Swaps in a nanobody against an AbiU2-like HEPN domain from Acetobacter

The target is the HEPN AbiU2-like domain-containing protein from Acetobacter; the sequence may be one domain of it.

Target sequence: MTISEEEGAYANRYLLFVYCLDTLAQDAIEQCRILQYYNVAWELKNDSLIDGYNTLSTGEKYLTSDQKYLIKTLLQNIENIPDEIINATNTRENHLKTMNDPVWTPLRFEARKLLDILAMETQRVHRLLNMDP

Starting nanobody, numbered sequentially like the target: QVQLQESGGGLVQAGGSLRLSCAASGSIFSILFMGWYRQAPGKEREFVAAIYTNGLTYYADSVKGRFTISRDNAKNTVYLQMNSLKPEDTAVYYCAVVKKDNVLKPYWGQGTQVTVSS

The predicted pose of the binder on its target:
Amino acid sequence: MTISEEEGAYANRYLLFVYCLDTLAQDAIEQCRILQYYNVAWELKNDSLIDGYNTLSTGEKYLTSDQKYLIKTLLQNIENIPDEIINATNTRENHLKTMNDPVWTPLRFEARKLLDILAMETQRVHRLLNMDP
Amino acid sequence: QVQLQESGGGLVQAGGSLRLSCAASGSIFSILFMGWYRQAPGKEREFVAAIYTNGLTYYADSVKGRFTISRDNAKNTVYLQMNSLKPEDTAVYYCAVVKKDNVLKPYWGQGTQVTVSS
């Protein structure tokens, strides 16, 4: 493996962000199953913002201008989710109610779109994960 | 630590099918994805397919439409259904587990040989 430390750091942040995008694209039931040990809305918002901004900051030379723009747009929309939704009482019953709130619907579409637009970069990053057995 | 047990390899005629299995055990929390890589003699190991714990899948172009990766979350087991096999698919197939904390250090299985004869 001949990738730089800089590209290695990017690859790590990038794949964590892809995981967040896929989780964000799921319906409410699946999101609650994936994040069942956490406060679902809070954790999904927090992880997406952290990994998304880290992907932007490390990905300057790996992402296109369009990809960066769409990522930043999604992160800004996530920042605008009302606090009362994010800070809803942390019970399993409330997790599902919270994730069924209509605010998540456009975010699911944006996440799916990003996964498609990023598909070639994701494939490239998977090829970087090559170690001897 | 993660332990991986692969099975399902073997000899098959071109056009045939095989199903590979890989069960993960040990420290299996924080898995990001499980997947398959392969290495033919004299070549570098190459990516084949990945399935993320939330269901997202990716495939190498050379296997799209012929191979299907799937997962049984209850058993922490990943499967690779390989259809329409070609001699070019002949390789040792390695199961991989990638954790969220360091994607550059996958855990690898011991490999299972797949041989596709003309």

Every structure here was computed, and so was every effect on binding; none of it was measured.

Trial 1. The swaps were L56E/Y58A, both in CDR2 of the nanobody. L56 had packed against the target's D22, and Y58 against its T122 and H126. Predicted binding was greatly reduced, so the starting design stayed the baseline. The model could not place the variant reliably, which leaves no new contacts to read. One likely problem is charge: E56 would bring a second acidic group towards D22. The pair does not show how much Y58A contributed.

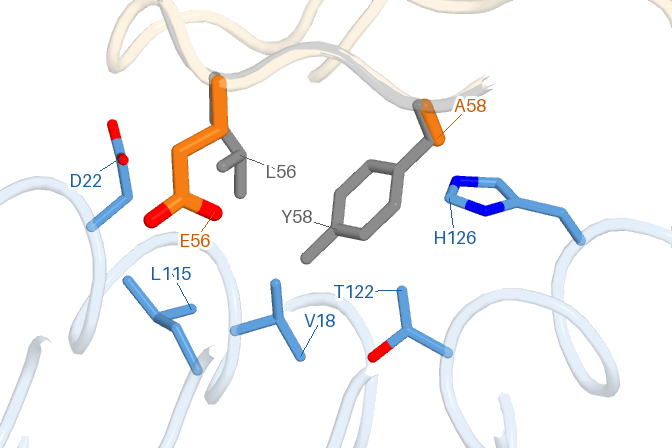
Close-up of L56E/Y58A on the earlier design's pose, old side chains gray, new ones orange, and target residues V18, D22, L115, T122 and H126 blue. The close-ups each come from a single predicted structure, whose polar contacts are dashed; the description keeps to bonds found in a majority of the models.

Trial 2. The swap was F29S in CDR1, where F29 had no lasting contact with the target. Predicted binding was essentially unchanged, and the baseline was kept. S29 made no lasting contact either. Elsewhere, the binder's R45 gained packing on the target's N130, while the backbone hydrogen bonds from Y59 to Q123 and from V103 to N12 disappeared. The small effect probably reflects a side chain that had little to do with the target.

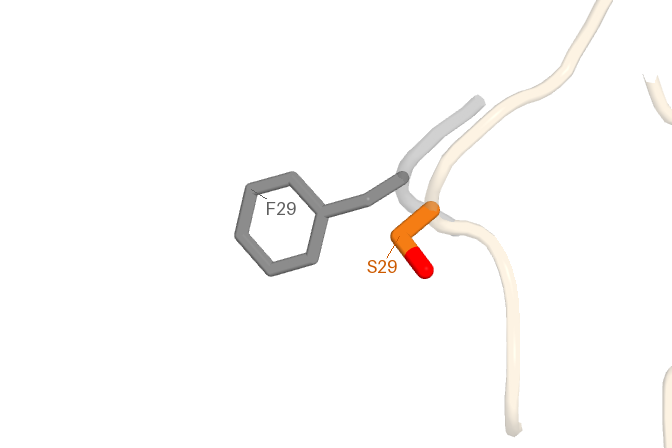
Close-up of F29S, with no target residue close enough to be drawn.

Trial 3. The swaps were T53W/L104F. In CDR2, T53 had used its side chain to hydrogen-bond the target's Y19; in CDR3, L104 had packed on I3 and G8. The modelled interaction became much weaker, and the baseline did not move. No dependable pose came out. Both new side chains are bulkier and aromatic, so crowding is a plausible cause, though the pair cannot say at which position.

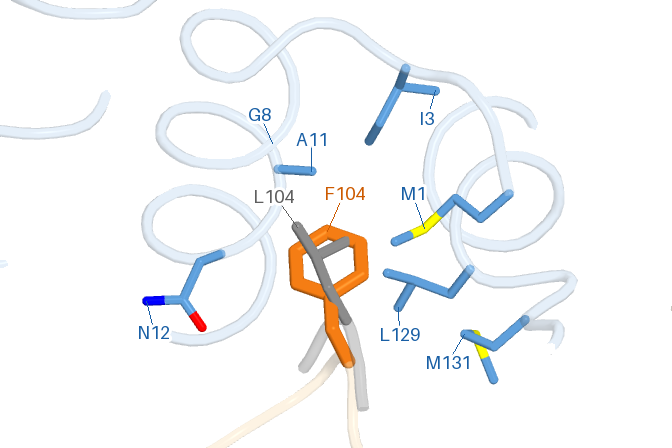
Close-up of L104F, with target residues M1, I3, G8, A11, N12, L129 and M131.

Trial 4. The swaps were Y52M/P106L. Y52, in CDR2, had both packed on the target's H126 and hydrogen-bonded to it through its side chain. P106, in CDR3, had no lasting contact. Predicted binding fell sharply, and the variant was dropped. Its pose was too uncertain to interpret. Methionine has neither tyrosine's aromatic ring nor its hydroxyl, which may explain the loss, but a contribution from P106L cannot be excluded.

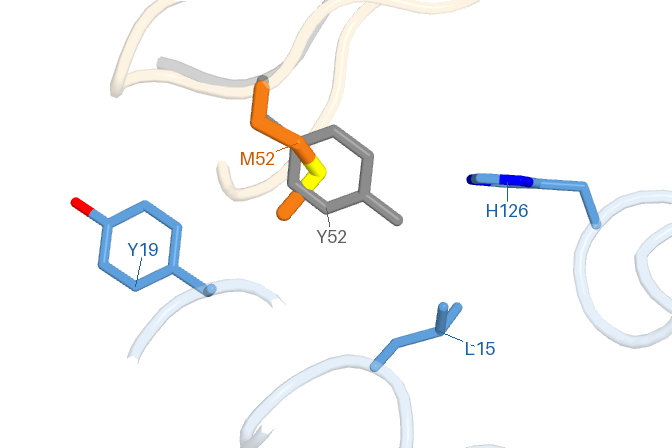
Close-up of Y52M on the earlier design's pose, with target residues L15, Y19 and H126.

Trial 5. The swap was V98I in CDR3, at a position that only grazed the target's L129. Predicted binding was improved, and this variant became the new baseline. I98 still only grazed L129. Elsewhere, the backbone of K100 gained a hydrogen bond to the target's N12, while the one from Y59's backbone to Q123 was lost. With one bond gained and one lost, the contacts do not really explain the improvement.

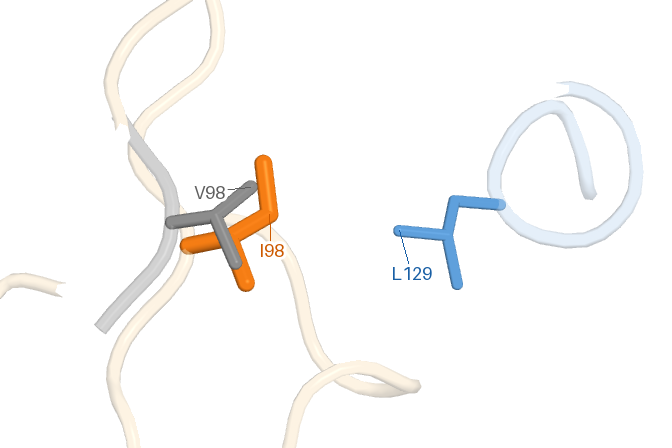
Close-up of V98I, with target residue L129.

Trial 6. The swaps were S30R/T53S. S30, in CDR1, had no lasting contact, while the side chain of T53 hydrogen-bonded the target's Y19. The result was a much weaker modelled interaction, so the V98I design remained the baseline. The variant had no trustworthy pose. Serine keeps a hydroxyl like threonine's, so a lost hydrogen bond is not an obvious explanation, and the contacts do not settle which swap did the harm.

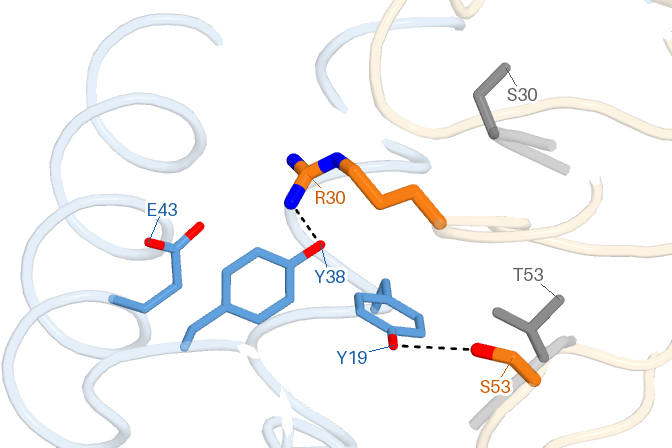
Close-up of S30R/T53S, with target residues Y19, Y38 and E43.

Trial 7. The swaps were N54V/Y58H, both in CDR2. The side chain of N54 had hydrogen-bonded the target's D22, T23 and the backbone of Y19, and it also packed on Y19 and I34. Y58 had packed on V18, T122 and H126. Predicted binding was greatly reduced, and the baseline stood. The model was unsure where the variant sat. Valine cannot form side-chain hydrogen bonds, and histidine is smaller and more polar than tyrosine, but nothing here shows which change mattered.

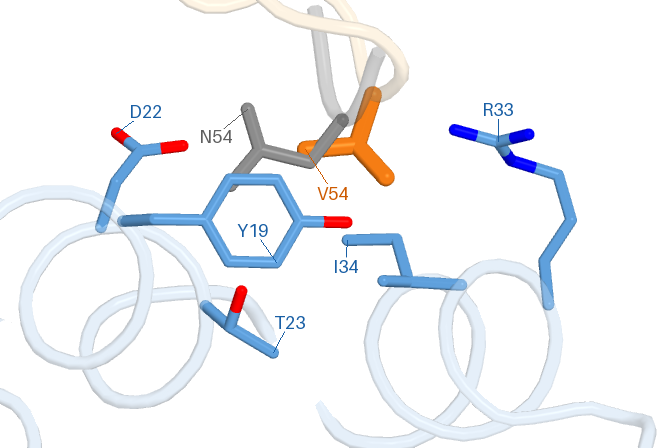
Close-up of N54V on the earlier design's pose, with target residues Y19, D22, T23, R33 and I34.

Trial 8. The swap was F33S in CDR1. F33 had packed on the target's H126 and L129. On its own, this change made the modelled interaction far weaker, and it was not carried forward. No reliable pose was found. Because it was the only swap, the loss belongs to position 33: a small, polar serine probably cannot replace the broad, greasy surface that phenylalanine offered L129.

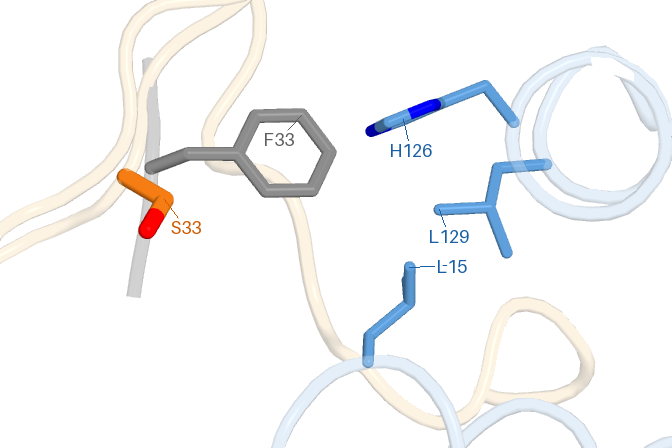
Close-up of F33S on the earlier design's pose, with target residues L15, H126 and L129.

Trial 9. The swaps were N54A/K105N. N54 still held its side-chain hydrogen bonds to the target's D22, T23 and the backbone of Y19, with packing on Y19 and I34; K105, in CDR3, had no lasting contact. Predicted binding was greatly improved, and the pair became the new baseline. A54 hydrogen-bonded D22 through its own backbone and packed on D22 and Q26, while N105 still touched nothing steadily. Nearby, Y52 now packed on V18 instead of Y19, T53 exchanged its hydrogen bond to Y19 for packing, L56 reached L115, and Y58 left V18. The smaller alanine may have let CDR2 settle differently, but K105N was not tested apart from it.

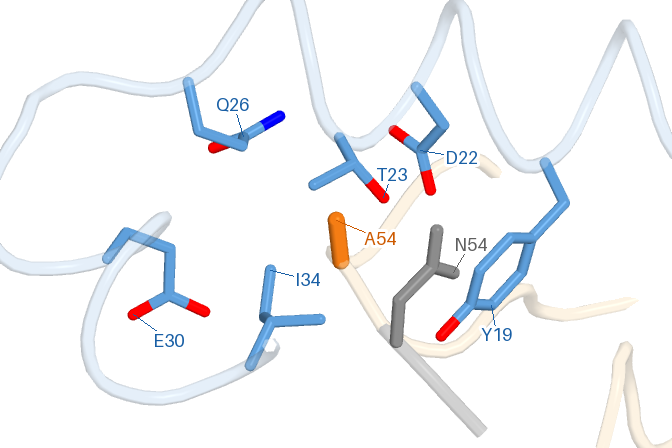
Close-up of N54A, with target residues Y19, D22, T23, Q26, E30 and I34.

Trial 10. The swaps were Y52K/T53Y. Y52 packed on the target's V18 and H126 and hydrogen-bonded H126 through its side chain; T53 packed on Y19 and I34. Predicted binding dropped heavily, and the baseline was retained. The variant could not be positioned with confidence. Lysine swaps an aromatic ring for a flexible, charged chain, a likely poor match for V18, while T53Y added bulk next door. Their shares cannot be separated.

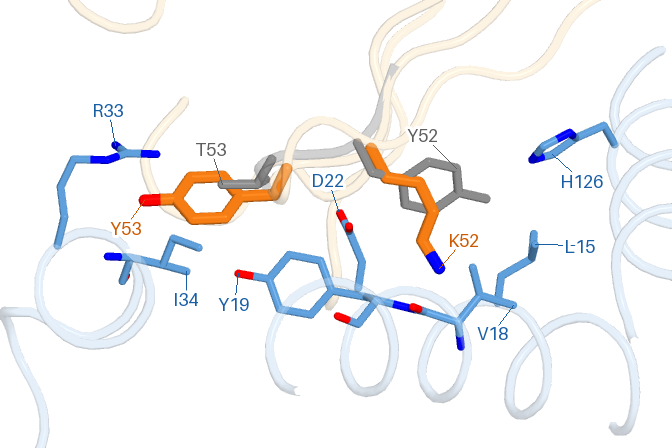
Close-up of Y52K/T53Y on the earlier design's pose, with target residues L15, V18, Y19, D22, R33, I34 and H126.

Trial 11. The swaps were Y52N/A54T. Y52 had the same contacts with V18 and H126 as before, and A54 held D22 by a backbone hydrogen bond while packing on D22 and Q26. Once again the modelled interaction was much weaker, and the baseline survived. The pose was not dependable. Asparagine is shorter than tyrosine and has no ring, so it probably could not fill the same space. Threonine's extra bulk at 54 may also have counted.

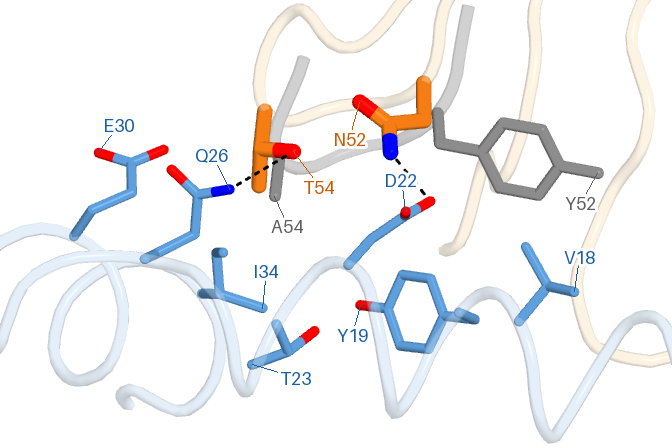
Close-up of Y52N/A54T, with target residues V18, Y19, D22, T23, Q26, E30 and I34.

Trial 12. The swaps were T53N/A54K. T53 packed on the target's Y19 and I34, and A54 made its backbone hydrogen bond to D22 and packed on D22 and Q26. Predicted binding was greatly reduced, leaving the baseline in place. This time there were contacts to compare. N53 kept I34 but lost Y19, and K54 packed on E30 instead of D22 and Q26. F47 gained R127, and Y58 lost Q123. Lysine suits acidic E30 by charge, but that apparently did not repay the lost contacts.

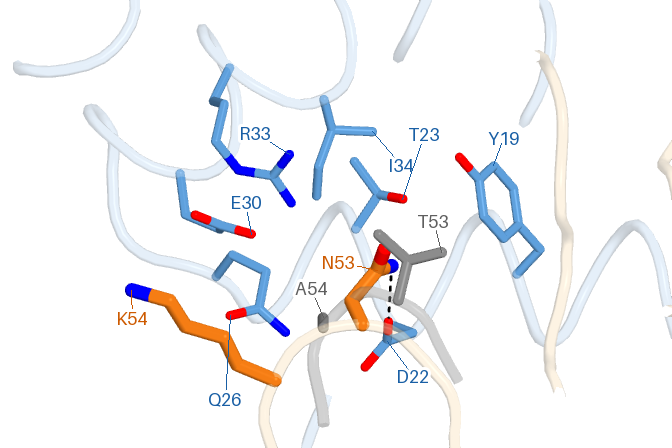
Close-up of T53N/A54K, with the old binder laid onto the new pose and target residues Y19, D22, T23, Q26, E30, R33 and I34.

Trial 13. The swap was I31T in CDR1, where I31 lay at the margin of the target's Y19. Predicted binding was essentially unchanged, so the baseline was kept. T31 made the same marginal contact, and the binder's F47 gained packing on R127. A position with so little contact probably had little to lose when a greasy side chain became a more polar one.

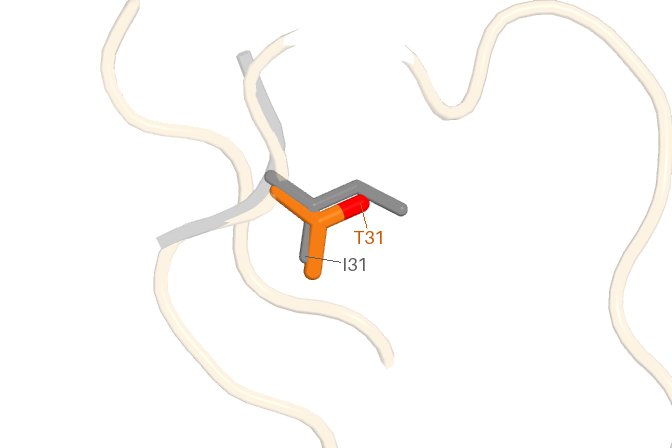
Close-up of I31T, with no target residue close enough to be drawn.

Trial 14. The swaps were F33M/L104Y. F33 packed on the target's H126 and L129, and L104 on G8. The modelled interaction became far weaker, and the variant was set aside. M33 kept only a slight touch on H126 and lost L129, whereas Y104 packed on both I3 and G8. Y58 also lost Q123. Losing the aromatic ring at 33 is the likelier cause, since 104 gained contact, but the swaps were not tested separately.

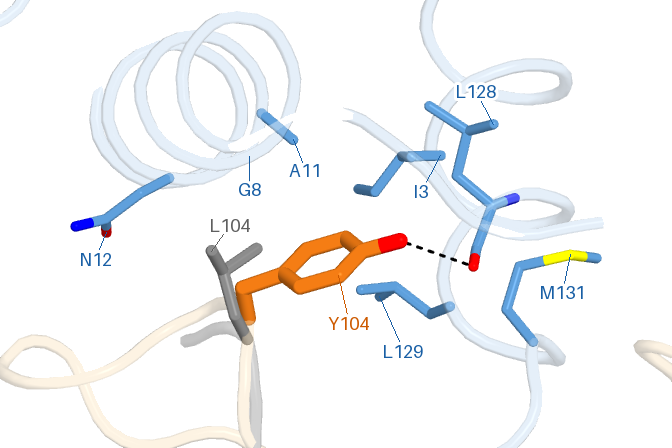
Close-up of L104Y, with target residues I3, G8, A11, N12, L128, L129 and M131.

Trial 15. The swaps were Y58V/I98V, the second restoring the starting residue. Y58 packed on the target's A119, T122, Q123 and H126; I98 only grazed L129. Predicted binding was improved, and the pair became the new baseline. V58 kept T122, Q123 and H126 but gave up A119, and V98 had no lasting contact. F47 gained R127, Y52 gained Y19, and the backbone of G55 gained a hydrogen bond to D22. The smaller valine may have let its neighbours sit better, though the credit cannot be divided.

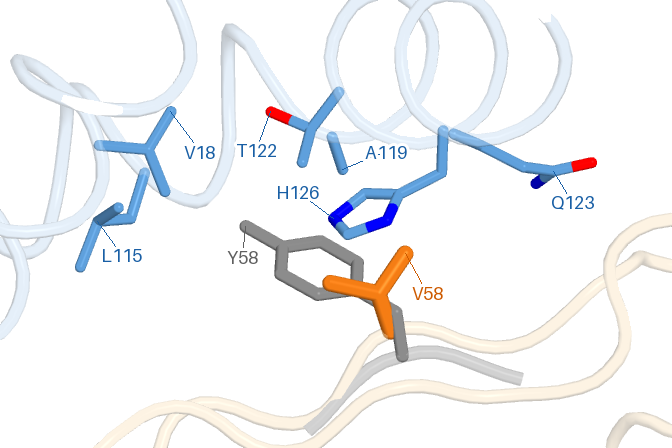
Close-up of Y58V, with target residues V18, L115, A119, T122, Q123 and H126.

Trial 16. The swap was L56Y in CDR2. L56 packed on the target's D22 and L115 and made a backbone hydrogen bond to D22. Predicted binding was essentially unchanged, and the baseline held. Y56 kept all of those contacts, added packing on V18, and hydrogen-bonded the backbone of L115 through its side chain; Y52 also gained D22. The contacts do not explain why these additions brought no benefit.

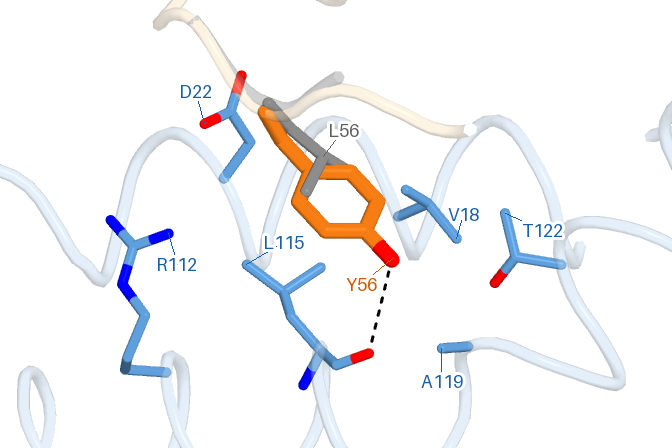
Close-up of L56Y, with target residues V18, D22, R112, L115, A119 and T122.

Trial 17. The swaps were A54H/V58Y. The backbone of A54 hydrogen-bonded the target's D22 and Q26, and the residue packed on both; V58 packed on T122, Q123 and H126. Predicted binding was greatly reduced, and the baseline stayed. H54 packed on Y19, D22 and I34 but lost both backbone hydrogen bonds, and Y58 lost Q123. L32 also lost L16, and Y52 and T53 both lost Y19. Histidine's bulk probably disturbed the loop; tyrosine at 58 had served in earlier baselines.

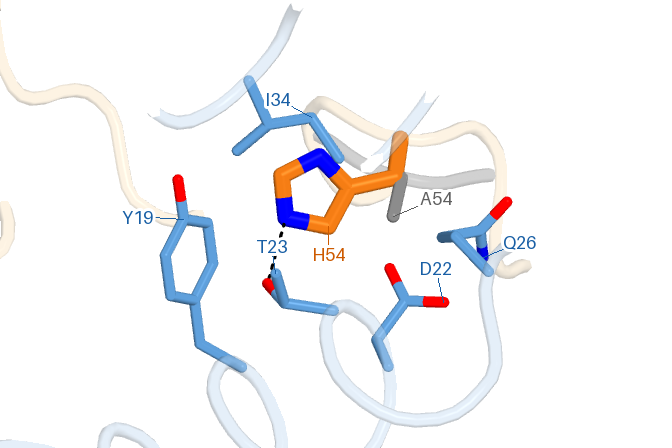
Close-up of A54H, with target residues Y19, D22, T23, Q26 and I34.

Trial 18. The swaps were A50N/T53M. A50, at the start of CDR2, only brushed the target's H126, while T53 packed on Y19 and I34. Predicted binding was essentially unchanged, so the baseline was not replaced. N50 packed on H126 and hydrogen-bonded it through its side chain, M53 kept I34 but lost Y19, and F33 gained L15. The gain at 50 may have offset the loss at 53.

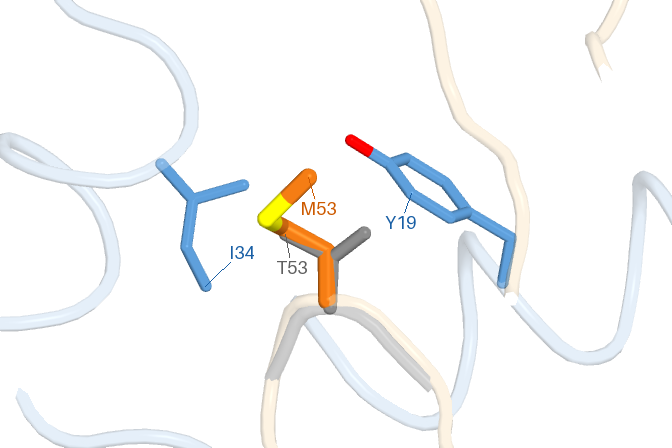
Close-up of T53M, with target residues Y19 and I34.

The best design overall was therefore the one from trial 15. It differs from the start by N54A, Y58V and K105N, and its predicted binding is greatly improved over the start.

Final nanobody: QVQLQESGGGLVQAGGSLRLSCAASGSIFSILFMGWYRQAPGKEREFVAAIYTAGLTVYADSVKGRFTISRDNAKNTVYLQMNSLKPEDTAVYYCAVVKKDNVLNPYWGQGTQVTVSS

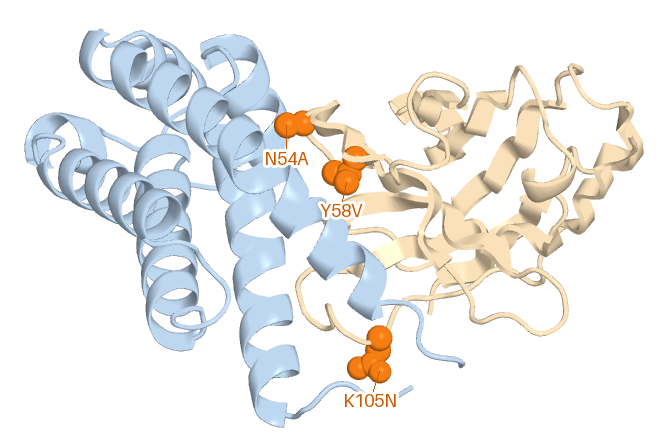
The whole final complex, target pale blue and binder pale orange, with the side chains that differ from the start as orange spheres.

What this target wants from a binder, as far as the predictions go, is a close-fitting CDR2 backed by an aromatic residue in CDR1. The clearest case is position 33: phenylalanine is favored against H126 and L129, since serine alone was costly and methionine failed in a pair. Tyrosine is favored at 52, where it packs on V18, Y19 and H126 and hydrogen-bonds H126; methionine, lysine and asparagine all failed, though always with a partner swap.

Position 54 favors a small residue. Alanine lets the backbone bond D22 and Q26, while valine, threonine, lysine and histidine all came with large losses, again in pairs. Threonine is the safest choice at 53, although methionine was tolerated beside N50. Position 58 accepts valine or tyrosine, but pairs with alanine or histidine there did poorly. At 56, leucine and tyrosine performed alike, and an acidic residue facing D22 is best avoided. Leucine is the sound choice at 104, where both larger aromatics appeared in failed pairs. Positions 29 and 31 each tolerated a single swap, so they offer freedom rather than gain.